# Fitting a minibinder to a Thermoflexus nucleotidyltransferase domain

How can one small protein satisfy an exposed strand edge, a greasy helix face and charges of both signs? That is the problem posed by this site on a nucleotidyltransferase domain-containing protein from Thermoflexus. All structures and changes in binding here come from computation, not experiment.

The target: MSINRKANIEEIYEIVQQIVEQFHPQSVILFGSYAYGEPGPESDVDLLVVMDTPLKEVDQAVEICRHVRCSFPIDLIVYKPDNFLKMIKMCDFMLIDIVNKGKILYERAHAGVDCESGGGLENQCARAPGAATPEL

The starting binder, 74 residues long: PVRMRPVPASEVKKVVEKYKKLYEKYLGEKVKIIEEKNLIELRSKKGEVLAIFQEDDKGPYYHIIIINPDELNQ

Here is the predicted structure of the unmutated complex.
């Protein structure tokens, strides 16, 4: 197995799949050089995971790292959803950059709750999930 | 943030010593190495886990997990 080489996008999605299957996050966002820069062989894959957890955010990140397998370096940051929103409201530079320039690799589907019950929006969910919802 | 990356099993002993020295420099105290069957941990004097070296069952390598890697200032 080749290790510590530059990751390709399929390998990154495999890691995201491992995270989603085991931890069911709200979202996973790719940021840093793999999302909007020039990654080199020593570059970490930077992932932000937004999820509910009873643990401290750093302890949850450790638990995720203990349960995924990869052949390249990963930097993982976990935010609880309310803390994520709070830090964005406080204009945290890193999180603003991630929101503006990051690539959403996974986002939990809202089974008609946000789209249908969200204040009379007709079929706006079709536009949001990229024209197709994953549950169909 | 938490950093994870693979390390060949042949190199893991060297990498464990590297991070032990880095954490000792950063903390100003001795760091303990705790070895178990498929696991090596670096722990602070108070028993806090600083790093985890976890043997992979698929190949001859370890996954290393470094807590707060940016604070170690290489």
């Amino acid at each position: 197995m080749s290790i510590n080489r530059k990751a390709n996008i399929e390998e990154i999605y495999e890691i995201v799949q491992q995270i989603v299957e085991q931890f069911h996050p709200q979202s996973v966002i790719l940021f840093g050089s793999y999302a909007y820069g020039e990654p080199g062989p020593e570059s970490d894959v930077d992932l932000l995971v937004v999820m509910d957890t009873p643990l401290k955010e750093v302890d949850q990140a450790v638990e995720i790292c203990r349960h995924v397998r990869c052949s390249f370096p990963i930097d993982l940051i976990v935010y609880k959803p309310d803390n994520f929103l709070k830090m964005i409201k406080m204009c945290d530079f890193m999180l603003i950059d991630i929101v503006n320039k990051g690539k959403i690799l996974y986002e939990r589907a809202h089974a008609g709750v946000d789209c249908e019950s969200g204040g009379g929006l007709e079929n706006q969910c079709a536009r949001a999930p990229g024209a197709a919802t994953p549950e169909l | 943030p938490v950093r994870m990356r693979p390390v060949p099993a042949s190199e893991v002993k060297k990498v464990v010593e590297k991070y032990k020295k880095l954490y000792e420099k950063y903390l100003g105290e001795k760091v303990k190495i705790i070895e178990e069957k498929n696991l090596i941990e670096l722990r602070s004097k108070k028993g806090e886990v600083l790093a985890i070296f976890q043997e992979d069952d698929k190949g001859p390598y370890y996954h290393i997990i470094i807590i707060n890697p940016d604070e170690l200032n290489q």

The binder's first strand pairs with target I74 and L76, while its later strands cover the target helix around C65 and R66. Every swap is in the binder, and each design is compared with the parent, the best so far.

## D56Y + Y61R

Binder D56 forms a salt bridge with target R69, and binder Y61 touches target M1. Gain, loss or no change?

Result: A predicted loss, so the parent stays. Y56 trades the salt bridge for a hydrogen bond to the target's C70 backbone, and R61 finds no lasting partner. Either lost contact could be responsible.

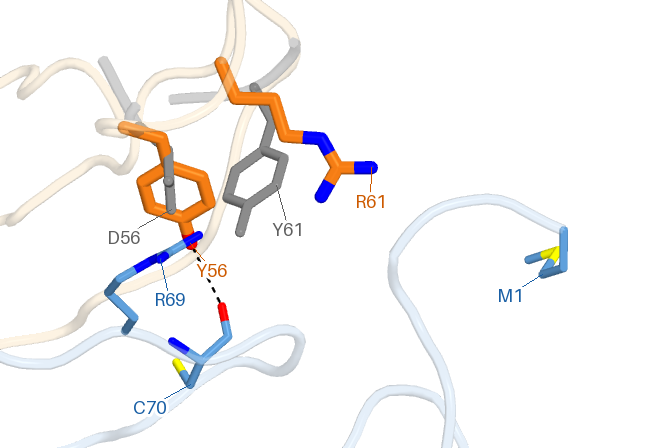
D56Y + Y61R near target M1, R69 and C70, with old side chains gray, new ones orange and target residues blue. These views use one predicted model apiece and draw its polar contacts as dashes; the description keeps to bonds found in a majority of the models.

## R3H + I66V

Binder R3 forms salt bridges with target D44 and D75; binder I66, in a loop, has no regular contact. Which binds more strongly, variant or parent?

Result: The variant is predicted stronger and becomes the parent. H3 hydrogen-bonds to target D75 and rests on P73, while V66 stays unengaged. A compact polar ring may suit this strand edge, though neither swap is tested alone.

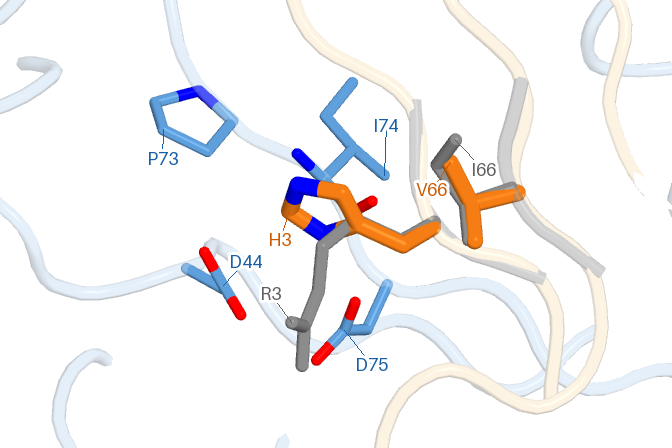
R3H + I66V with target D44, P73, I74 and D75.

## V2S + R5M + K58F

Binder V2 sits against target A61 and V62, binder R5 against target P73, and binder K58 near the similarly charged target R69. A colleague expects poorer binding. Do you agree?

Result: Predicted binding is far poorer, with no reliable placement of the binder. Putting a polar serine against nonpolar helix residues is one plausible cause among three.

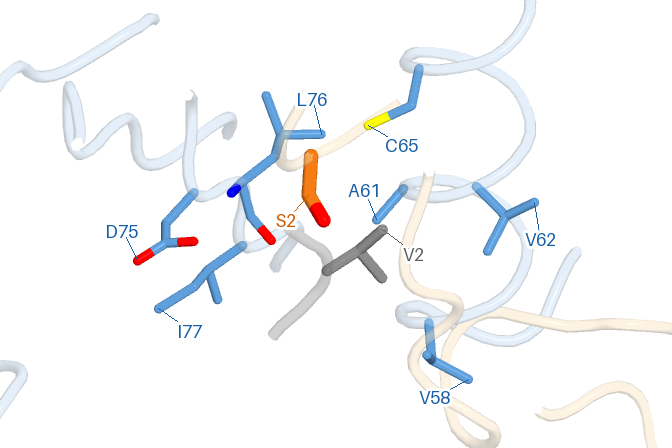
V2S laid onto the parent's pose, near target A61, V62 and L76.

## K37P + P60Q + N68K

None of these binder residues holds a steady contact with the target. Will the swaps strengthen or weaken binding?

Result: They are predicted to strengthen it, and all are carried forward. The new residues make no contact either, but binder Y62 now meets target R69, and binder I64 meets target C65 and R66. The fifth strand, home to position 60, may sit differently, so any effect looks indirect.

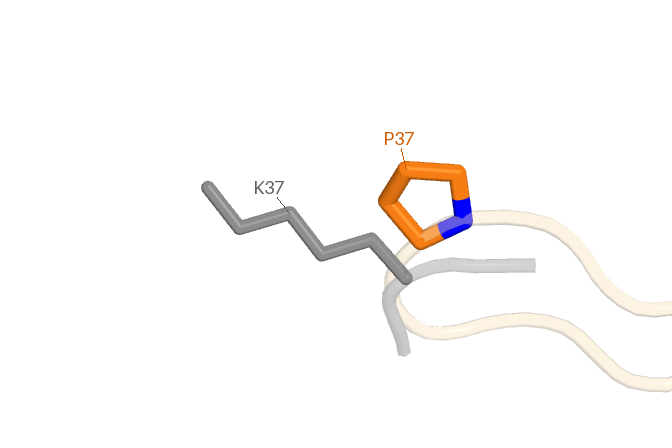
K37P, with no target residue close enough to draw.

## E41R + Q54E

Binder E41 has no steady partner, while binder Q54 hydrogen-bonds to target R66 and its backbone. Gain, loss or no change?

Result: No predicted change, and the parent stays. E54 makes a salt bridge with target R66, while R41 remains free. The charge pair may simply offset the lost hydrogen bonds.

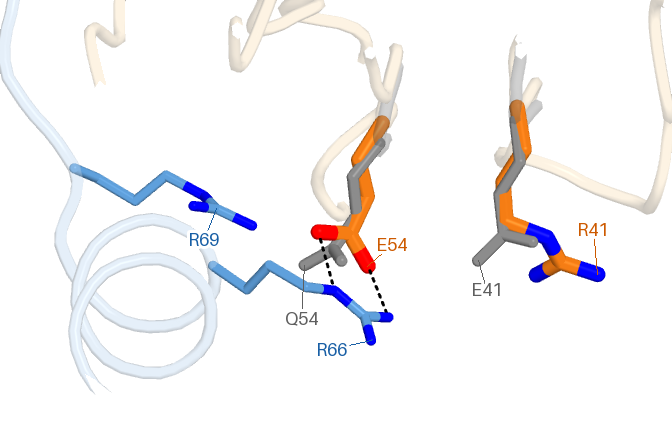
E41R + Q54E beside target R66 and R69.

## M4W + P6H + Y62F

Binder M4 nestles among target C65, V68 and I74. Binder P6 touches target S71 and F72, and binder Y62 touches target R69. How would you rank variant and parent?

Result: The parent is far stronger in the prediction. W4 keeps its backbone pairing but packs against target C65 and C70 instead; H6 loses target F72, and F62 loses R69. A rigid indole may fit poorly where flexible methionine lay.

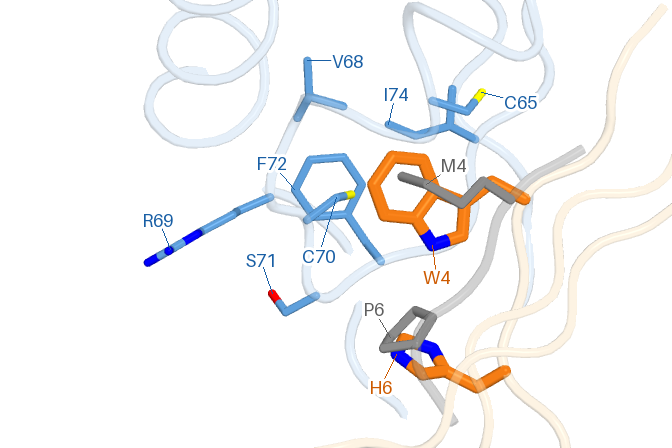
M4W + P6H near target C65, V68, S71, F72 and I74.

## P1I + M4W + I64L

Binder P1 rests on target I77, M4 occupies the patch beside target V68, and binder I64 covers target C65 and R66. Is a colleague right to expect weaker binding?

Result: Yes, it is predicted to be far weaker, and no convincing pose emerges. Tryptophan at position 4 is again a suspect, though again it has company.

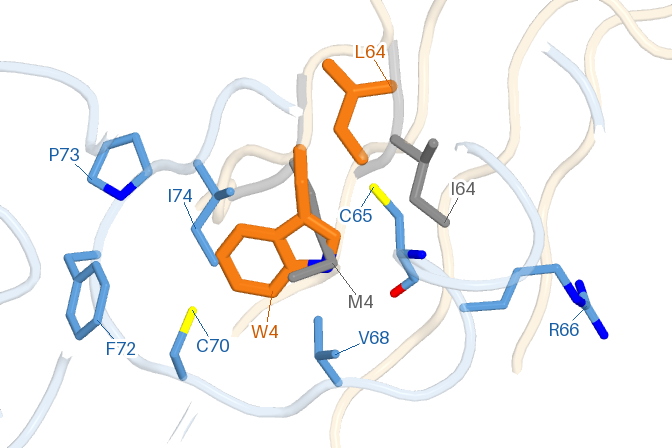
M4W + I64L with target C65, R66, V68 and I74.

## R5K + P6A + I52L

Binder R5 and P6 line the target loop from S71 to P73, and binder I52 grazes target V62 and R66. Stronger or weaker?

Result: Neither; predicted binding stays about the same, and the parent remains. K5 keeps target P73, A6 moves to target I3 and N4, and L52 settles against target R66. These positions seem to have some latitude.

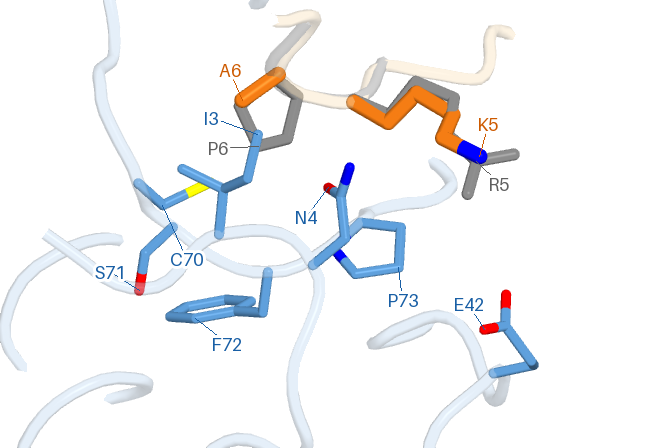
R5K + P6A near target I3, N4, S71, F72 and P73.

## P6I + E41Q + D56Q

Binder P6 contacts target S71 and F72, E41 is free, and D56 pairs with target R69. Gain, loss or no change?

Result: A large predicted loss. The pose shifts, I6 touches target I3 and S71, and neither glutamine engages. Binder Y62 and I64 lose their contacts too. As with D56Y, removing the acid beside target R69 may contribute.

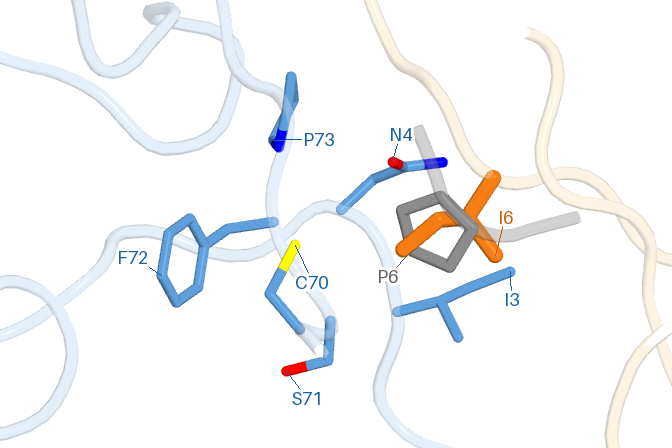
P6I among target I3, N4, S71 and F72.

## V2H + M4Q + L39Y

Binder V2 and M4 pack against the target helix while their backbones pair with target L76 and I74. Binder L39 just brushes target R66. Which ranks higher, variant or parent?

Result: The parent, by a wide predicted margin. The binder shifts and both backbone pairings vanish: H2 turns to target D44 and D75, Q4 loses contact, and Y39 remains peripheral. Polar side chains probably cannot hold this strand against the greasy helix.

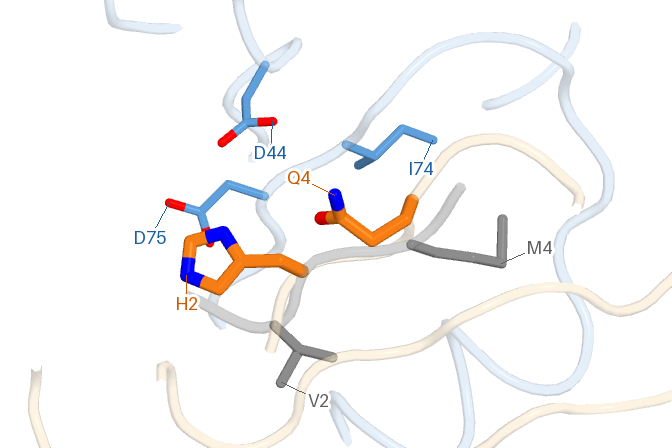
V2H + M4Q near target D44, I74 and D75, with the old binder laid onto the new pose.

## V2A + Y62F

Binder V2 touches target A61 and V62; binder Y62 leans on target R69. A colleague thinks trimming both will hurt. What is your opinion?

Result: The prediction agrees, and the drop is large. Both new residues keep the same partners, so the contacts do not explain it. Alanine buries less surface and phenylalanine lacks a hydroxyl; either could matter.

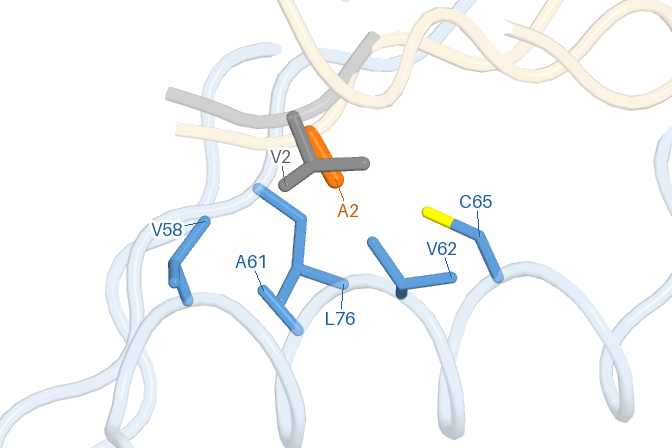
V2A facing target A61, V62 and L76.

## V2F + I52Q + V66Y

Binder V2 and V66 both touch target V62, which binder I52 only skims. Will these swaps strengthen or weaken binding?

Result: They are predicted to weaken it greatly, leaving no dependable pose. Two aromatic rings may crowd this part of the helix, and glutamine adds polarity nearby.

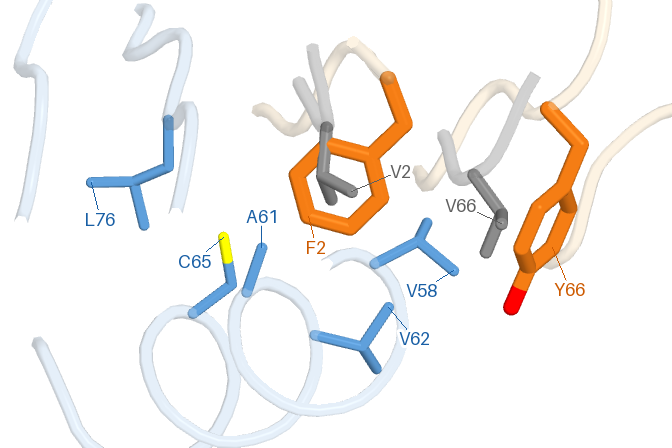
V2F + V66Y around target V58, A61, V62 and C65.

## P6Q + I52L

Binder P6 lies on target S71 and F72, and binder I52 is at the fringe of target R66. Gain, loss or no change?

Result: No change is predicted, so the parent stays. Q6 hardly reaches target C70 and S71, while L52 again meets R66. Proline's packing appears dispensable, unless leucine compensates in both designs that include it.

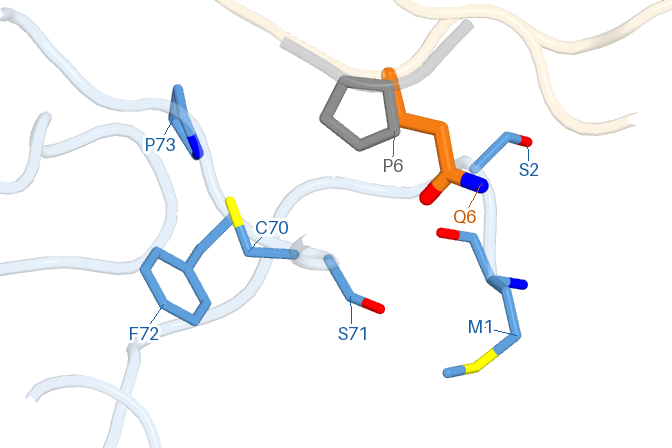
P6Q beside target C70, S71 and F72.

## M4A + P6H + Q54H

Binder M4 contacts target C65, V68 and I74, P6 covers target S71 and F72, and Q54 hydrogen-bonds to target R66. Which binds more strongly, variant or parent?

Result: The parent, by far, in the model. A4 no longer reaches target V68, H6 shifts toward target I3, N4 and C70, and H54 loses the bonds to R66. An underfilled patch at position 4 may be part of the cost.

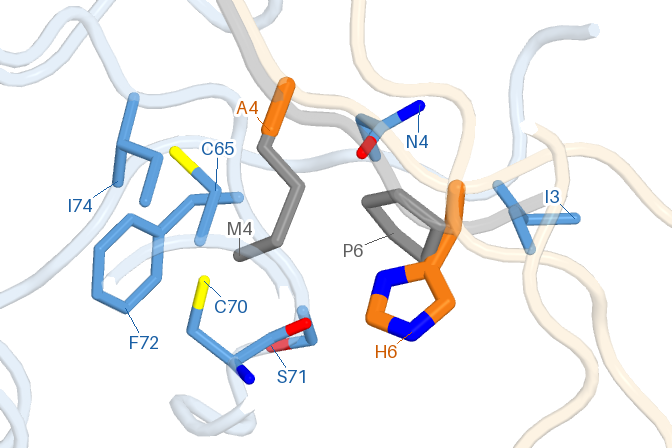
M4A + P6H near target I3, N4, C65, C70 and I74.

## V2I + I64A

Binder V2 meets target A61 and V62, and binder I64 meets target C65 and R66. Is a colleague justified in expecting poorer binding?

Result: Yes, predicted binding falls. I2 extends its reach to target V58 and C65, but A64 loses contact, and binder D56 and Y62 no longer pack against target R69. Lost helix coverage may outweigh anything isoleucine adds.

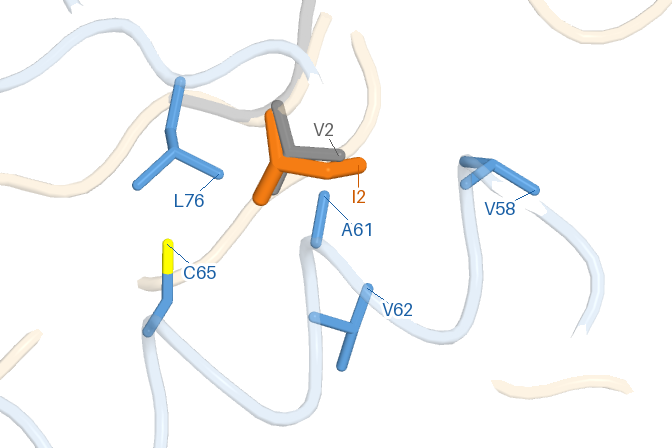
V2I against target V58, A61, V62 and C65.

## L39E + V49L + Q54K

Binder L39 grazes target R66, V49 has no steady contact, and Q54 hydrogen-bonds to target R66. Stronger or weaker?

Result: Predicted stronger, and this becomes the parent. E39 forms a salt bridge with target R66, while L49 lightly touches target V62 and R66. K54 hydrogen-bonds to the target backbone at C65, R66 and V68. Carbonyls at a helix's end welcome a positive donor, so lysine may cap it, though the swaps share the credit.

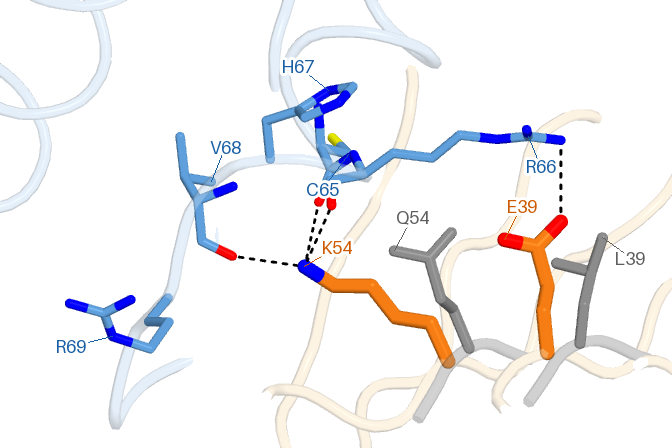
L39E + Q54K beside target C65, R66, V68 and R69.

## What this target wants

The best design carries R3H + K37P + L39E + V49L + Q54K + P60Q + I66V + N68K. It is predicted to bind far better than the start, with a confidently modelled interface.

Its sequence: PVHMRPVPASEVKKVVEKYKKLYEKYLGEKVKIIEEPNEIELRSKKGELLAIFKEDDKGQYYHIIVIKPDELNQ

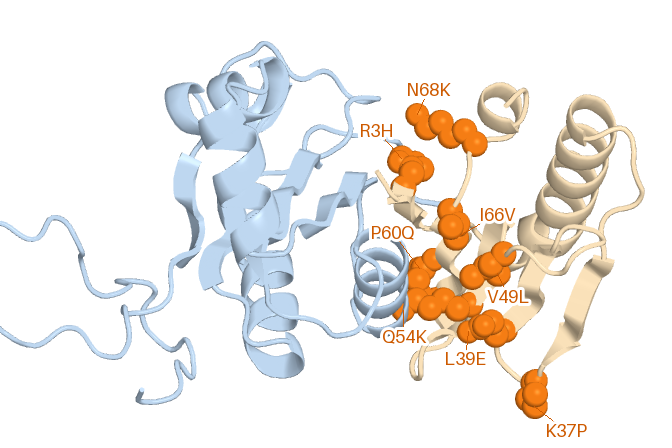
The final complex, with the target pale blue, the binder pale orange and side chains changed from the start as orange spheres.

The predictions favor a first strand paired with target I74 and L76, with valine at binder position 2 and methionine at 4 against the helix. Between them, histidine at 3 supplies hydrogen bonds to target D44 and D75. Binder I64 and V66 extend the nonpolar cover, and Y62 meets target R69 and C70.

At the helix's end, they favor acids at binder 39 and 41 for target R66, an acid at 56 near target R69, and lysine at 54 for the exposed backbone. Binder positions 5, 6 and 52 accept some variation.

The changes to avoid are polar, tiny or aromatic side chains at binder 2 and 4, a shortened side chain at 64, and loss of D56 or the Y62 hydroxyl. Since swaps always come in groups, each of these preferences remains an inference.